# Substitutions in a minibinder against an NlpC/P60 domain-containing protein

The target is an NlpC/P60 domain-containing protein from Erythrobacteraceae.

Target sequence: MAADNAEVSRGDALAQAAAGLIGTPFRLYGRDVETGLDCIGLLHESLRRIGISAPAPSGYRLRNSAPSRWFAAAGQYGLEQATGCDRRGDVLLVQPGPGQQHIQIIEASSEIIHAHAGIRRVVRGRRDPTLTTVARWRFPS

Starting binder sequence: QPVFKVHFKSGLDIDIYKEKDGDYTVKYKGKSFKFKPNVKTVIKLDENYLVSVKLKNNKLIAELKEA

Predicted starting complex, target first:
């Protein structure tokens, strides 16, 4: 009897949820699938879809929603800081250029899901390992 | 929206939903089977399949068995 076992981590579930949002319009400060998402909105909606939500801060000003504020919130979702190689479901904060921070969700070997301002929608892309990784978060095992 | 989608090598698929009371539901061919977190639960899906499921922390572990 060959074992027919399956293991599905919350990281796998997060990546699957993010992939299901491909095609969603991009909107700076967007938090609503129907009107658009930015990179924080993509992450928040992906987490919500796998049953993990945290309250959005009331009175939060949209112009002050830098991705670095996410450091304080990650623990509320059960994410922990991680090091080492990319794993499916990792949430990366990368710095593509000076003054630019961007959230990417690792989907597969060398693939990410992210909200792309230039393309104006959530897309699958290639992971560029030369980008500075400012932080990495992961659901603990 | 299922919180986990499970794909077995045999081709069987099951979806897992989170309930408001903190329990979980396996959905299979229109049927629902409840299980508690952190408790290994054996579910008879139909005449052909038994599945054991356990959600331990951040990982759903499932094993398919012949009924």

All structures and binding effects described here come from computational prediction, not from experiments.

## K18R and L64V

The first candidate combines K18R and L64V and is predicted to bind far worse than the reference, the best design so far (here, the starting binder). In the reference, binder Lys18 hydrogen-bonds to the backbone of target Gly51, and binder Leu64 pairs backbone to backbone with target Asp4. Both substitutions keep the chemical class but change the shape. The candidate cannot be placed reliably on the target, and the loss cannot be assigned to either one.

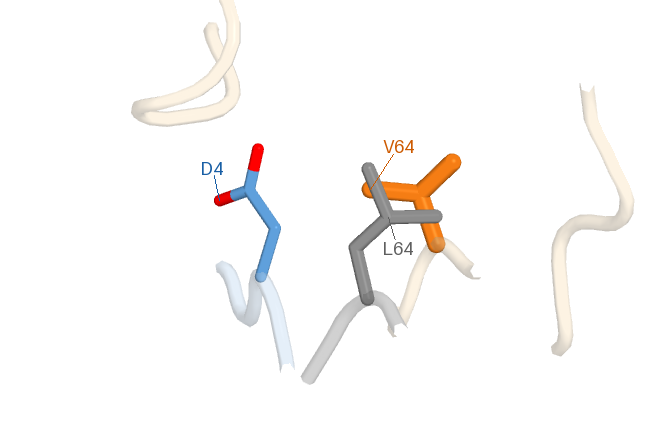
L64V beside target Asp4, with the old side chain gray, the new one orange and target residues blue. Only one of the repeated predictions is pictured each time, with dashes for its possible hydrogen bonds; the discussion ignores those that don't recur across predictions.

## F4Y and I14L

With F4Y and I14L, predicted affinity falls sharply. Binder Phe4 lies against target Val8, Arg10 and Ala13, while binder Ile14 has no consistent target contact. The candidate's binding mode is uncertain. An added hydroxyl may fit poorly against the largely nonpolar patch, though I14L could also disturb the binder's fold.

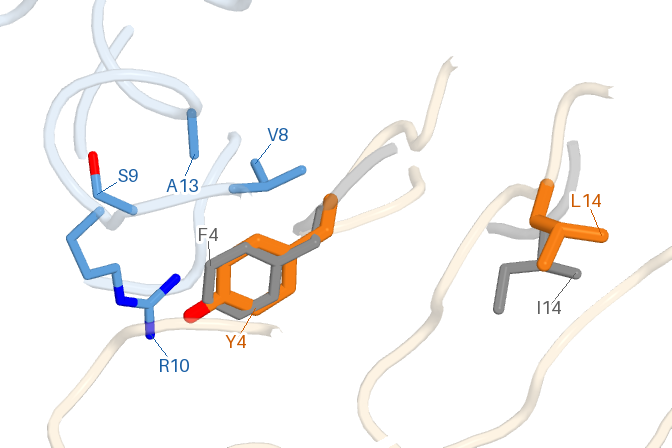
F4Y and I14L, with target Val8, Ser9, Arg10 and Ala13.

## K5W

K5W alone is predicted to bind much worse. Binder Lys5, in the first strand, only grazes target Val8 and Gln16, and the candidate has no dependable placement. A rigid indole may not fit where a flexible lysine can bend away.

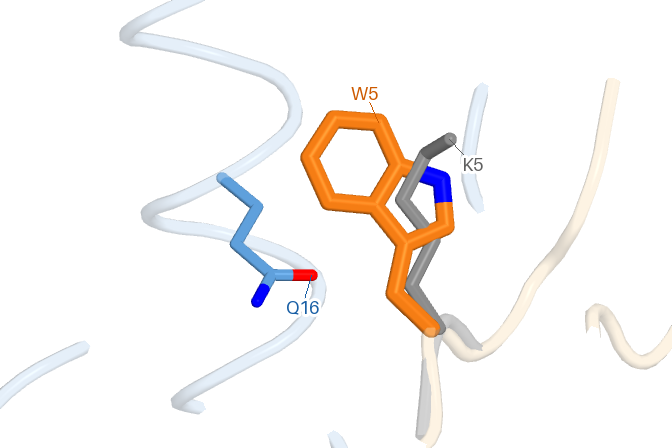
K5W laid onto the reference pose, near target Gln16.

## Q1L and P2K

Predicted affinity drops steeply with Q1L and P2K. At the binder's N-terminus, Gln1 rests against target Arg49 and Pro2 brushes it. No reliable complex emerges, but a new positive charge near an arginine, or the loss of proline's rigidity, could contribute.

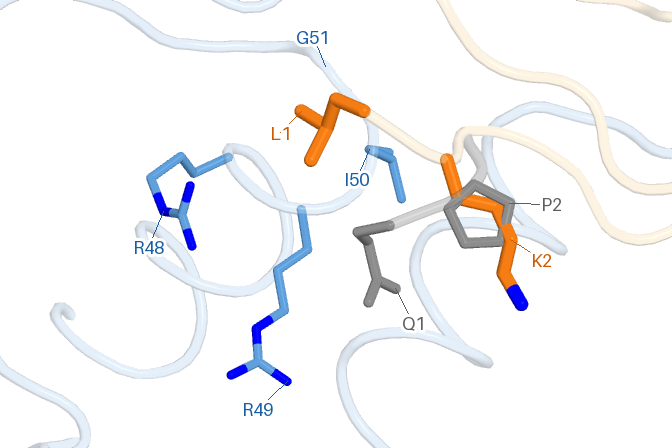
Q1L and P2K laid onto the reference pose, with target Arg48, Arg49, Ile50 and Gly51.

## N58R and I61V

The candidate carrying N58R and I61V is predicted to bind far worse. Binder Asn58 hydrogen-bonds to target Arg10 through both backbone and side chain, bonds to the backbone of target Pro140, and lies against target Phe139. Binder Ile61 only skims target Ala6 and Glu7. The new arrangement is unresolved; a long cation replacing this compact amide beside Arg10 is the likelier, though unproven, cause.

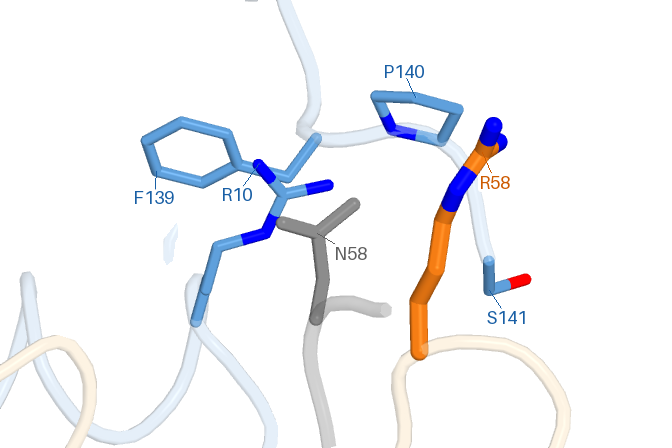
N58R, with target Arg10, Phe139, Pro140 and Ser141.

## Q1S

Q1S leaves predicted affinity essentially unchanged. Where binder Gln1 leans on target Arg49, Ser1 hydrogen-bonds to that residue's backbone. The exchange appears to be even, and the reference stays as it is.

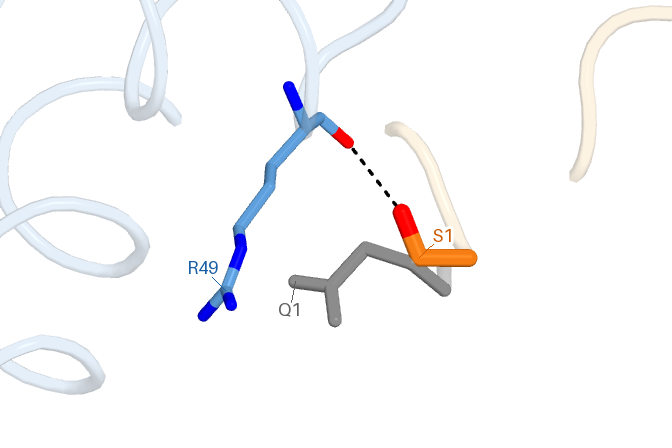
Q1S beside target Arg49.

## V6T

With V6T, predicted affinity falls. Binder Val6 makes only slight contact with target Ala6 and Val8, and the candidate's position is uncertain. Threonine has nearly the shape of valine, so the cost may come from putting a hydroxyl in nonpolar surroundings.

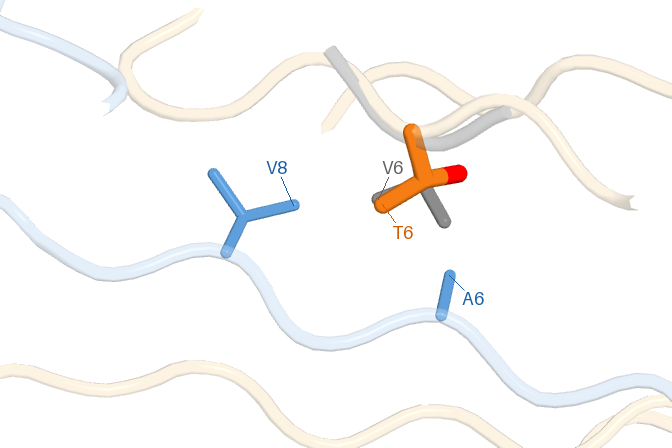
V6T, with target Ala6 and Val8.

## K9E and L60A

Together, K9E and L60A are predicted to bind worse. The backbone of binder Lys9 hydrogen-bonds to target Asp4, and binder Leu60 pairs with the backbone of target Val8. Neither bond needs a particular side chain, yet the complex becomes poorly defined. Glutamate may repel Asp4, or alanine may give the strand too little support.

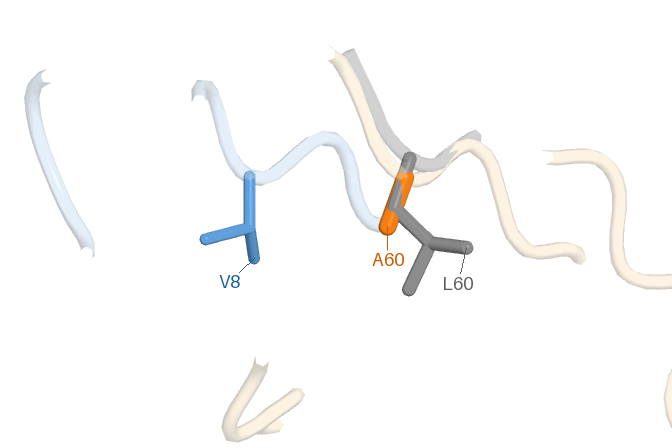
L60A beside target Val8.

## Q1W and N58Q

Q1W with N58Q brings a large fall in predicted affinity, and no trustworthy binding mode. Tryptophan adds bulk at the binder position next to target Arg49. Glutamine keeps the amide of binder Asn58 but extends it by a methylene, which may misalign it with target Arg10 and Pro140. The two effects cannot be separated.

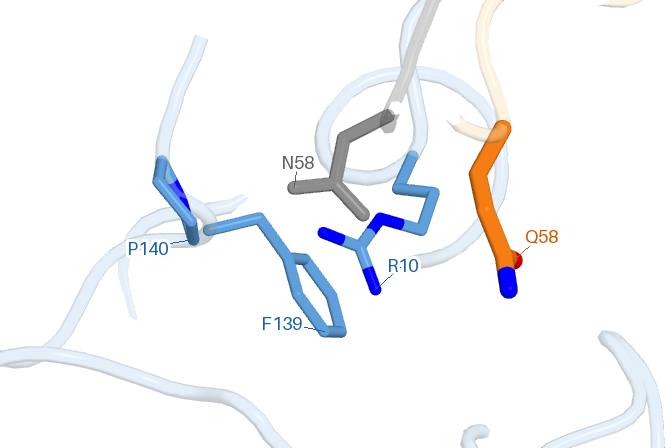
N58Q, with target Arg10, Phe139 and Pro140.

## Q1S and E63Q

When Q1S is paired with E63Q, predicted affinity rises. Binder Ser1 again bonds to the backbone of target Arg49. Binder Glu63 simply rests against target Asn5, whereas Gln63 hydrogen-bonds to it and also touches target Ala3.

Because Q1S alone is neutral, E63Q probably supplies the gain. An amide can both donate and accept hydrogen bonds, and it removes a negative charge near the target's acidic strand. Both substitutions enter the reference.

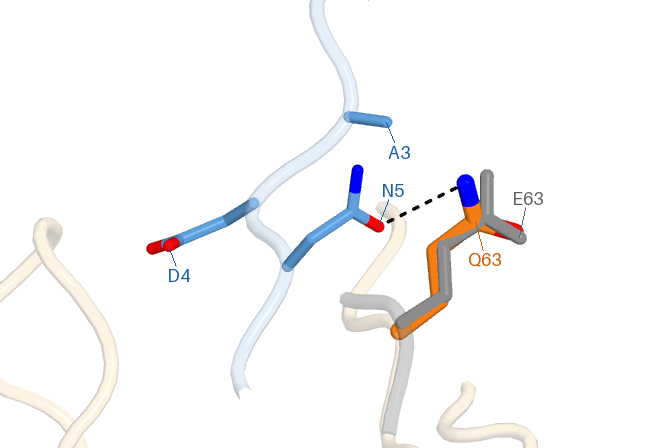
E63Q, with target Ala3, Asp4 and Asn5.

## K18F and L64A

This candidate, with K18F and L64A, is predicted to bind much worse. Binder Lys18 is now only in light contact with target Gly51; Phe18 instead lies against target Arg48 and Arg49. Binder Ala64 keeps the backbone bond to target Asp4.

Other contacts shift. Binder Phe4 leaves target Arg10 and gains Ile50, and binder Lys5 and Tyr24 engage target Gln16 and Arg49, respectively. Meanwhile binder Ser1 loses its bond to Arg49 and binder Val3 loses Ile50. The new contacts evidently do not compensate.

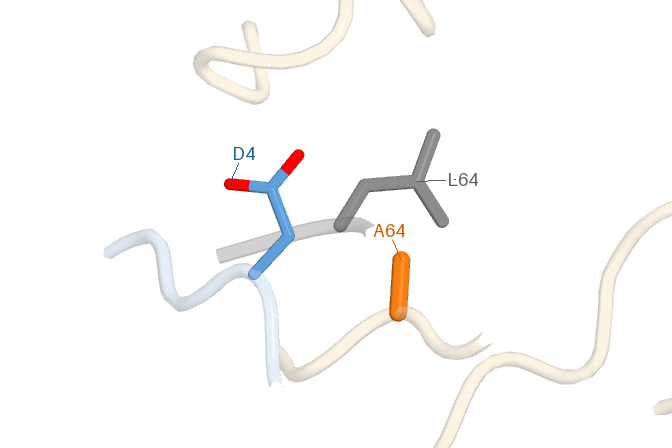
L64A beside target Asp4.

## F8K

F8K makes predicted affinity fall sharply. The ring of binder Phe8 covers target Asp4, Asn5 and Ala6, and with lysine the binder has no well-defined position. A possible charge pair with Asp4 seems a poor replacement for that broad, flat surface.

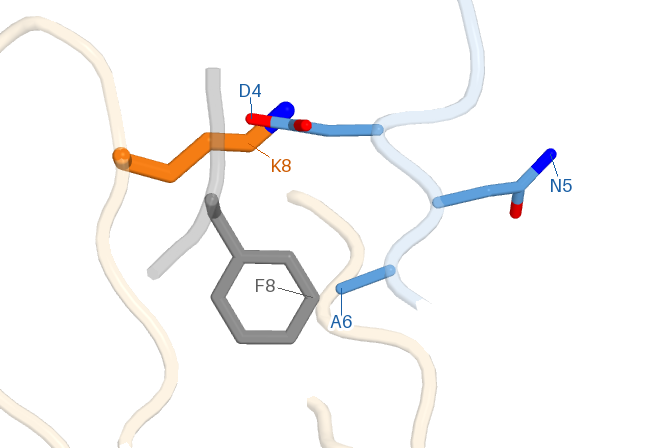
F8K laid onto the reference pose, with target Asp4, Asn5 and Ala6.

## L60I and I61T

The combination of L60I and I61T is predicted to bind better. Binder Ile60 preserves the backbone pairing with target Val8, and Thr61 settles against target Glu7, which Ile61 only skims. Binder Phe8 loses contact with target Asn5, as does binder Asn58 with target Phe139.

Isoleucine's β-branching favors a strand, and threonine offers a polar neighbor to glutamate. Either could explain the gain, and both are carried forward.

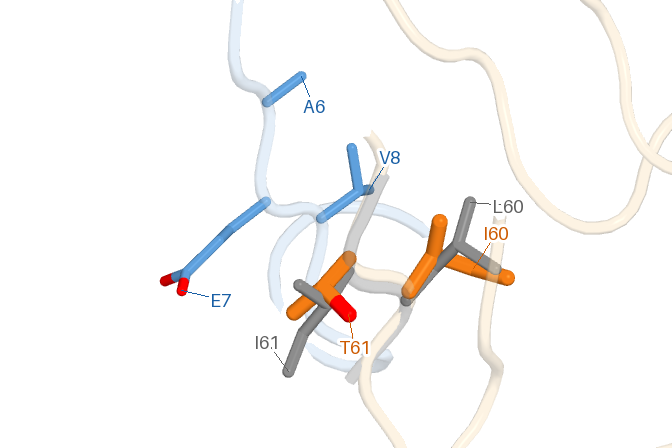
L60I and I61T, with target Ala6, Glu7 and Val8.

## N58Q and E66A

Predicted affinity falls with N58Q and E66A. Binder Gln58 keeps the backbone pairing and close contact with target Arg10, but loses the side-chain hydrogen bonds to Arg10 and Pro140. Binder Ala66 touches target Met1 just as Glu66 does, and binder Lys5 gains a backbone bond to target Gln16. The lost bonds suggest that asparagine's length matters, although E66A may share the cost.

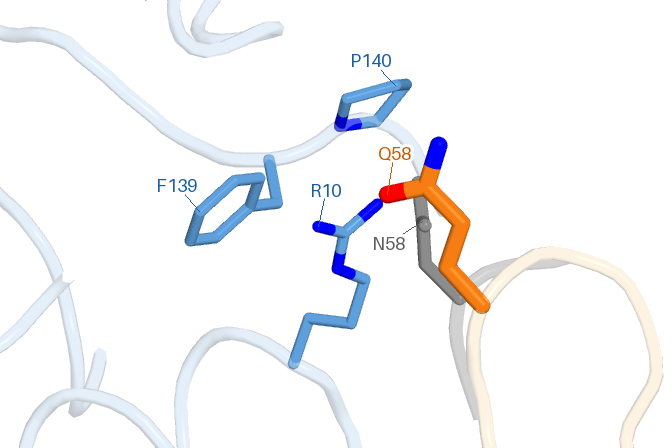
N58Q, with target Arg10, Phe139 and Pro140.

## K9G

K9G is predicted to bind far worse. The binder adopts a different pose, in which Gly9 lacks the backbone bond to target Asp4 and merely grazes target His102. Glycine may loosen the loop. Like K9E, it also removes a positive charge that could favor the region around Asp4.

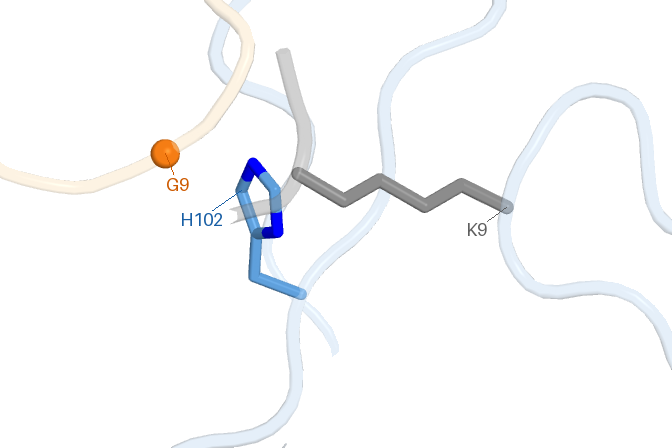
K9G near target His102, with the old binder laid onto the new pose.

## S10A and L64R

With S10A and L64R, predicted affinity drops greatly and the complex is no longer reliably modelled. Both binder positions hold target Asp4: Ser10 through backbone and side-chain hydrogen bonds, and Leu64 through backbone pairing. Alanine lacks the hydroxyl, and arginine brings charge and length in place of leucine. Either may undermine this end of the interface.

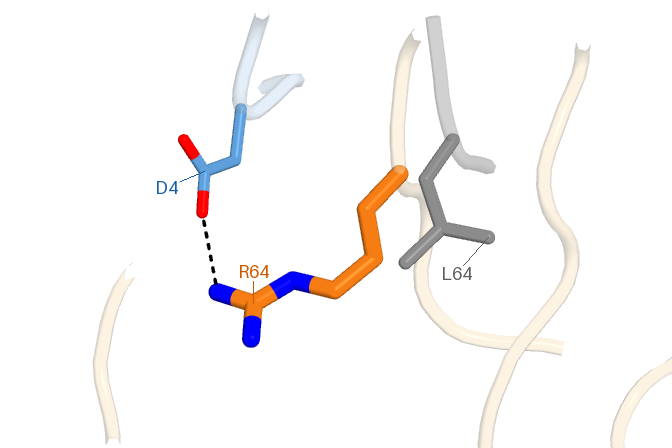
L64R beside target Asp4.

## V3A

V3A raises predicted affinity markedly. Binder Ala3 contacts target Ile50, as Val3 does. Binder Ser1 trades its hydrogen bond for close contact with target Arg49, binder Asn58 regains target Phe139, and binder Glu66 leaves target Met1.

These small changes do not by themselves explain so large a gain. Perhaps the smaller side chain lets the binder sit more comfortably against the target helix. This candidate becomes the reference.

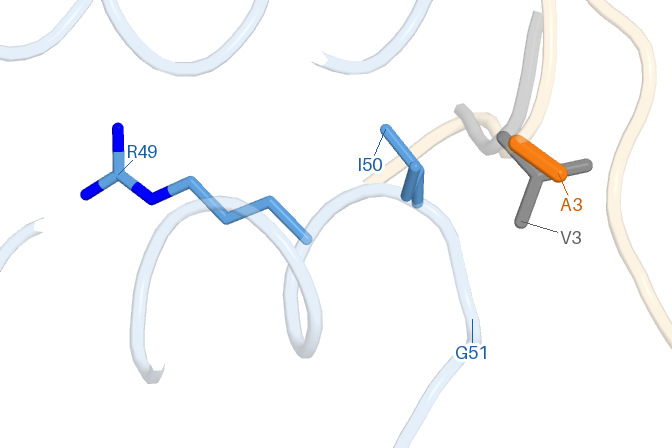
V3A, with target Arg49, Ile50 and Gly51.

## N57W and K59H

The candidate with N57W and K59H is predicted to bind much worse. Binder Trp57 touches target Ser141, as Asn57 does. Binder His59 stays against target Glu7 and Ser9 and reaches Ser141, but the salt bridge from Lys59 to Glu7 disappears.

Hydrogen bonds return from binder Ser1 to target Arg49 and from binder Tyr24 to target Arg10, without rescuing the design. Histidine is shorter and usually neutral, so the lost charge pair is a plausible cause, as is the bulk of tryptophan.

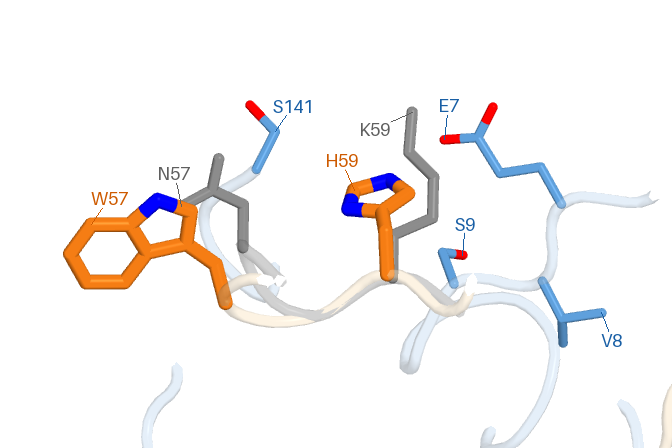
K59H and N57W, with target Glu7, Val8, Ser9 and Ser141.

## H7K

H7K has no appreciable effect on predicted affinity. Binder His7 and Lys7 each only brush target Ala6, so this side chain appears to contribute little. The reference is retained.

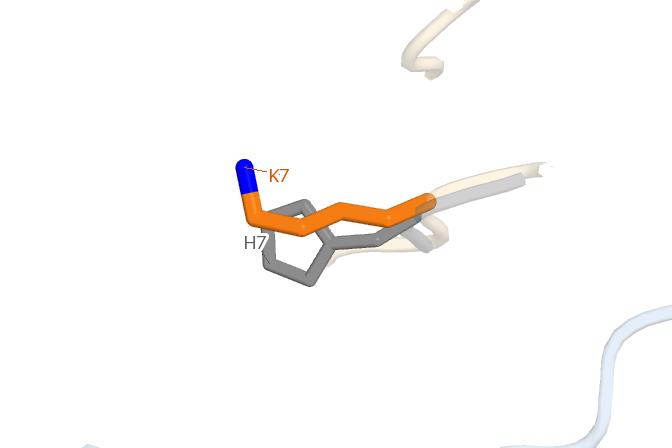
H7K, with no target residue close enough to be drawn.

## The resulting binder and what the target favors

The best design carries Q1S, V3A, L60I, I61T and E63Q. It is predicted to bind far better than the starting binder, through a confidently modelled interface.

Final binder sequence: SPAFKVHFKSGLDIDIYKEKDGDYTVKYKGKSFKFKPNVKTVIKLDENYLVSVKLKNNKITAQLKEA

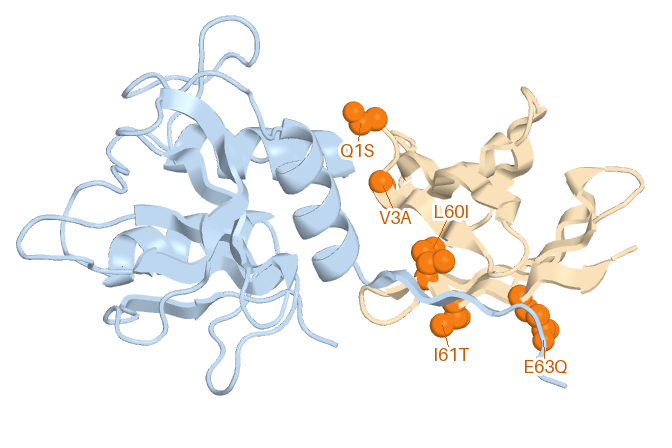
The whole final complex, with the target pale blue, the binder pale orange and the side chains that differ from the start as orange spheres.

The predictions favor a binder that pairs a strand with the target's N-terminal segment, joining the backbones of binder Ile60, Ala62 and Leu64 to target Val8, Ala6 and Asp4. Between them, polar side chains suit the target: lysine at 59 and threonine at 61 for Glu7, and glutamine at 63 for Asn5. Binder Asn58 secures one end at target Arg10 and Pro140, while the loop of binder Lys9 and Ser10 holds target Asp4 at the other.

On the binder's first strand, the predictions favor phenylalanine at 4 and 8, nonpolar valine at 6, and a small alanine at 3 against target Ile50. Binder positions 1 and 7 tolerate serine and lysine, respectively.

The clearest things to avoid are tryptophan at binder position 5, threonine at 6, lysine at 8 and glycine at 9, each predicted to bind worse on its own. Replacing binder Phe4, Ser10, Lys18, Asn58, Lys59 or Leu64 also looks unfavorable, though that evidence comes only from paired substitutions.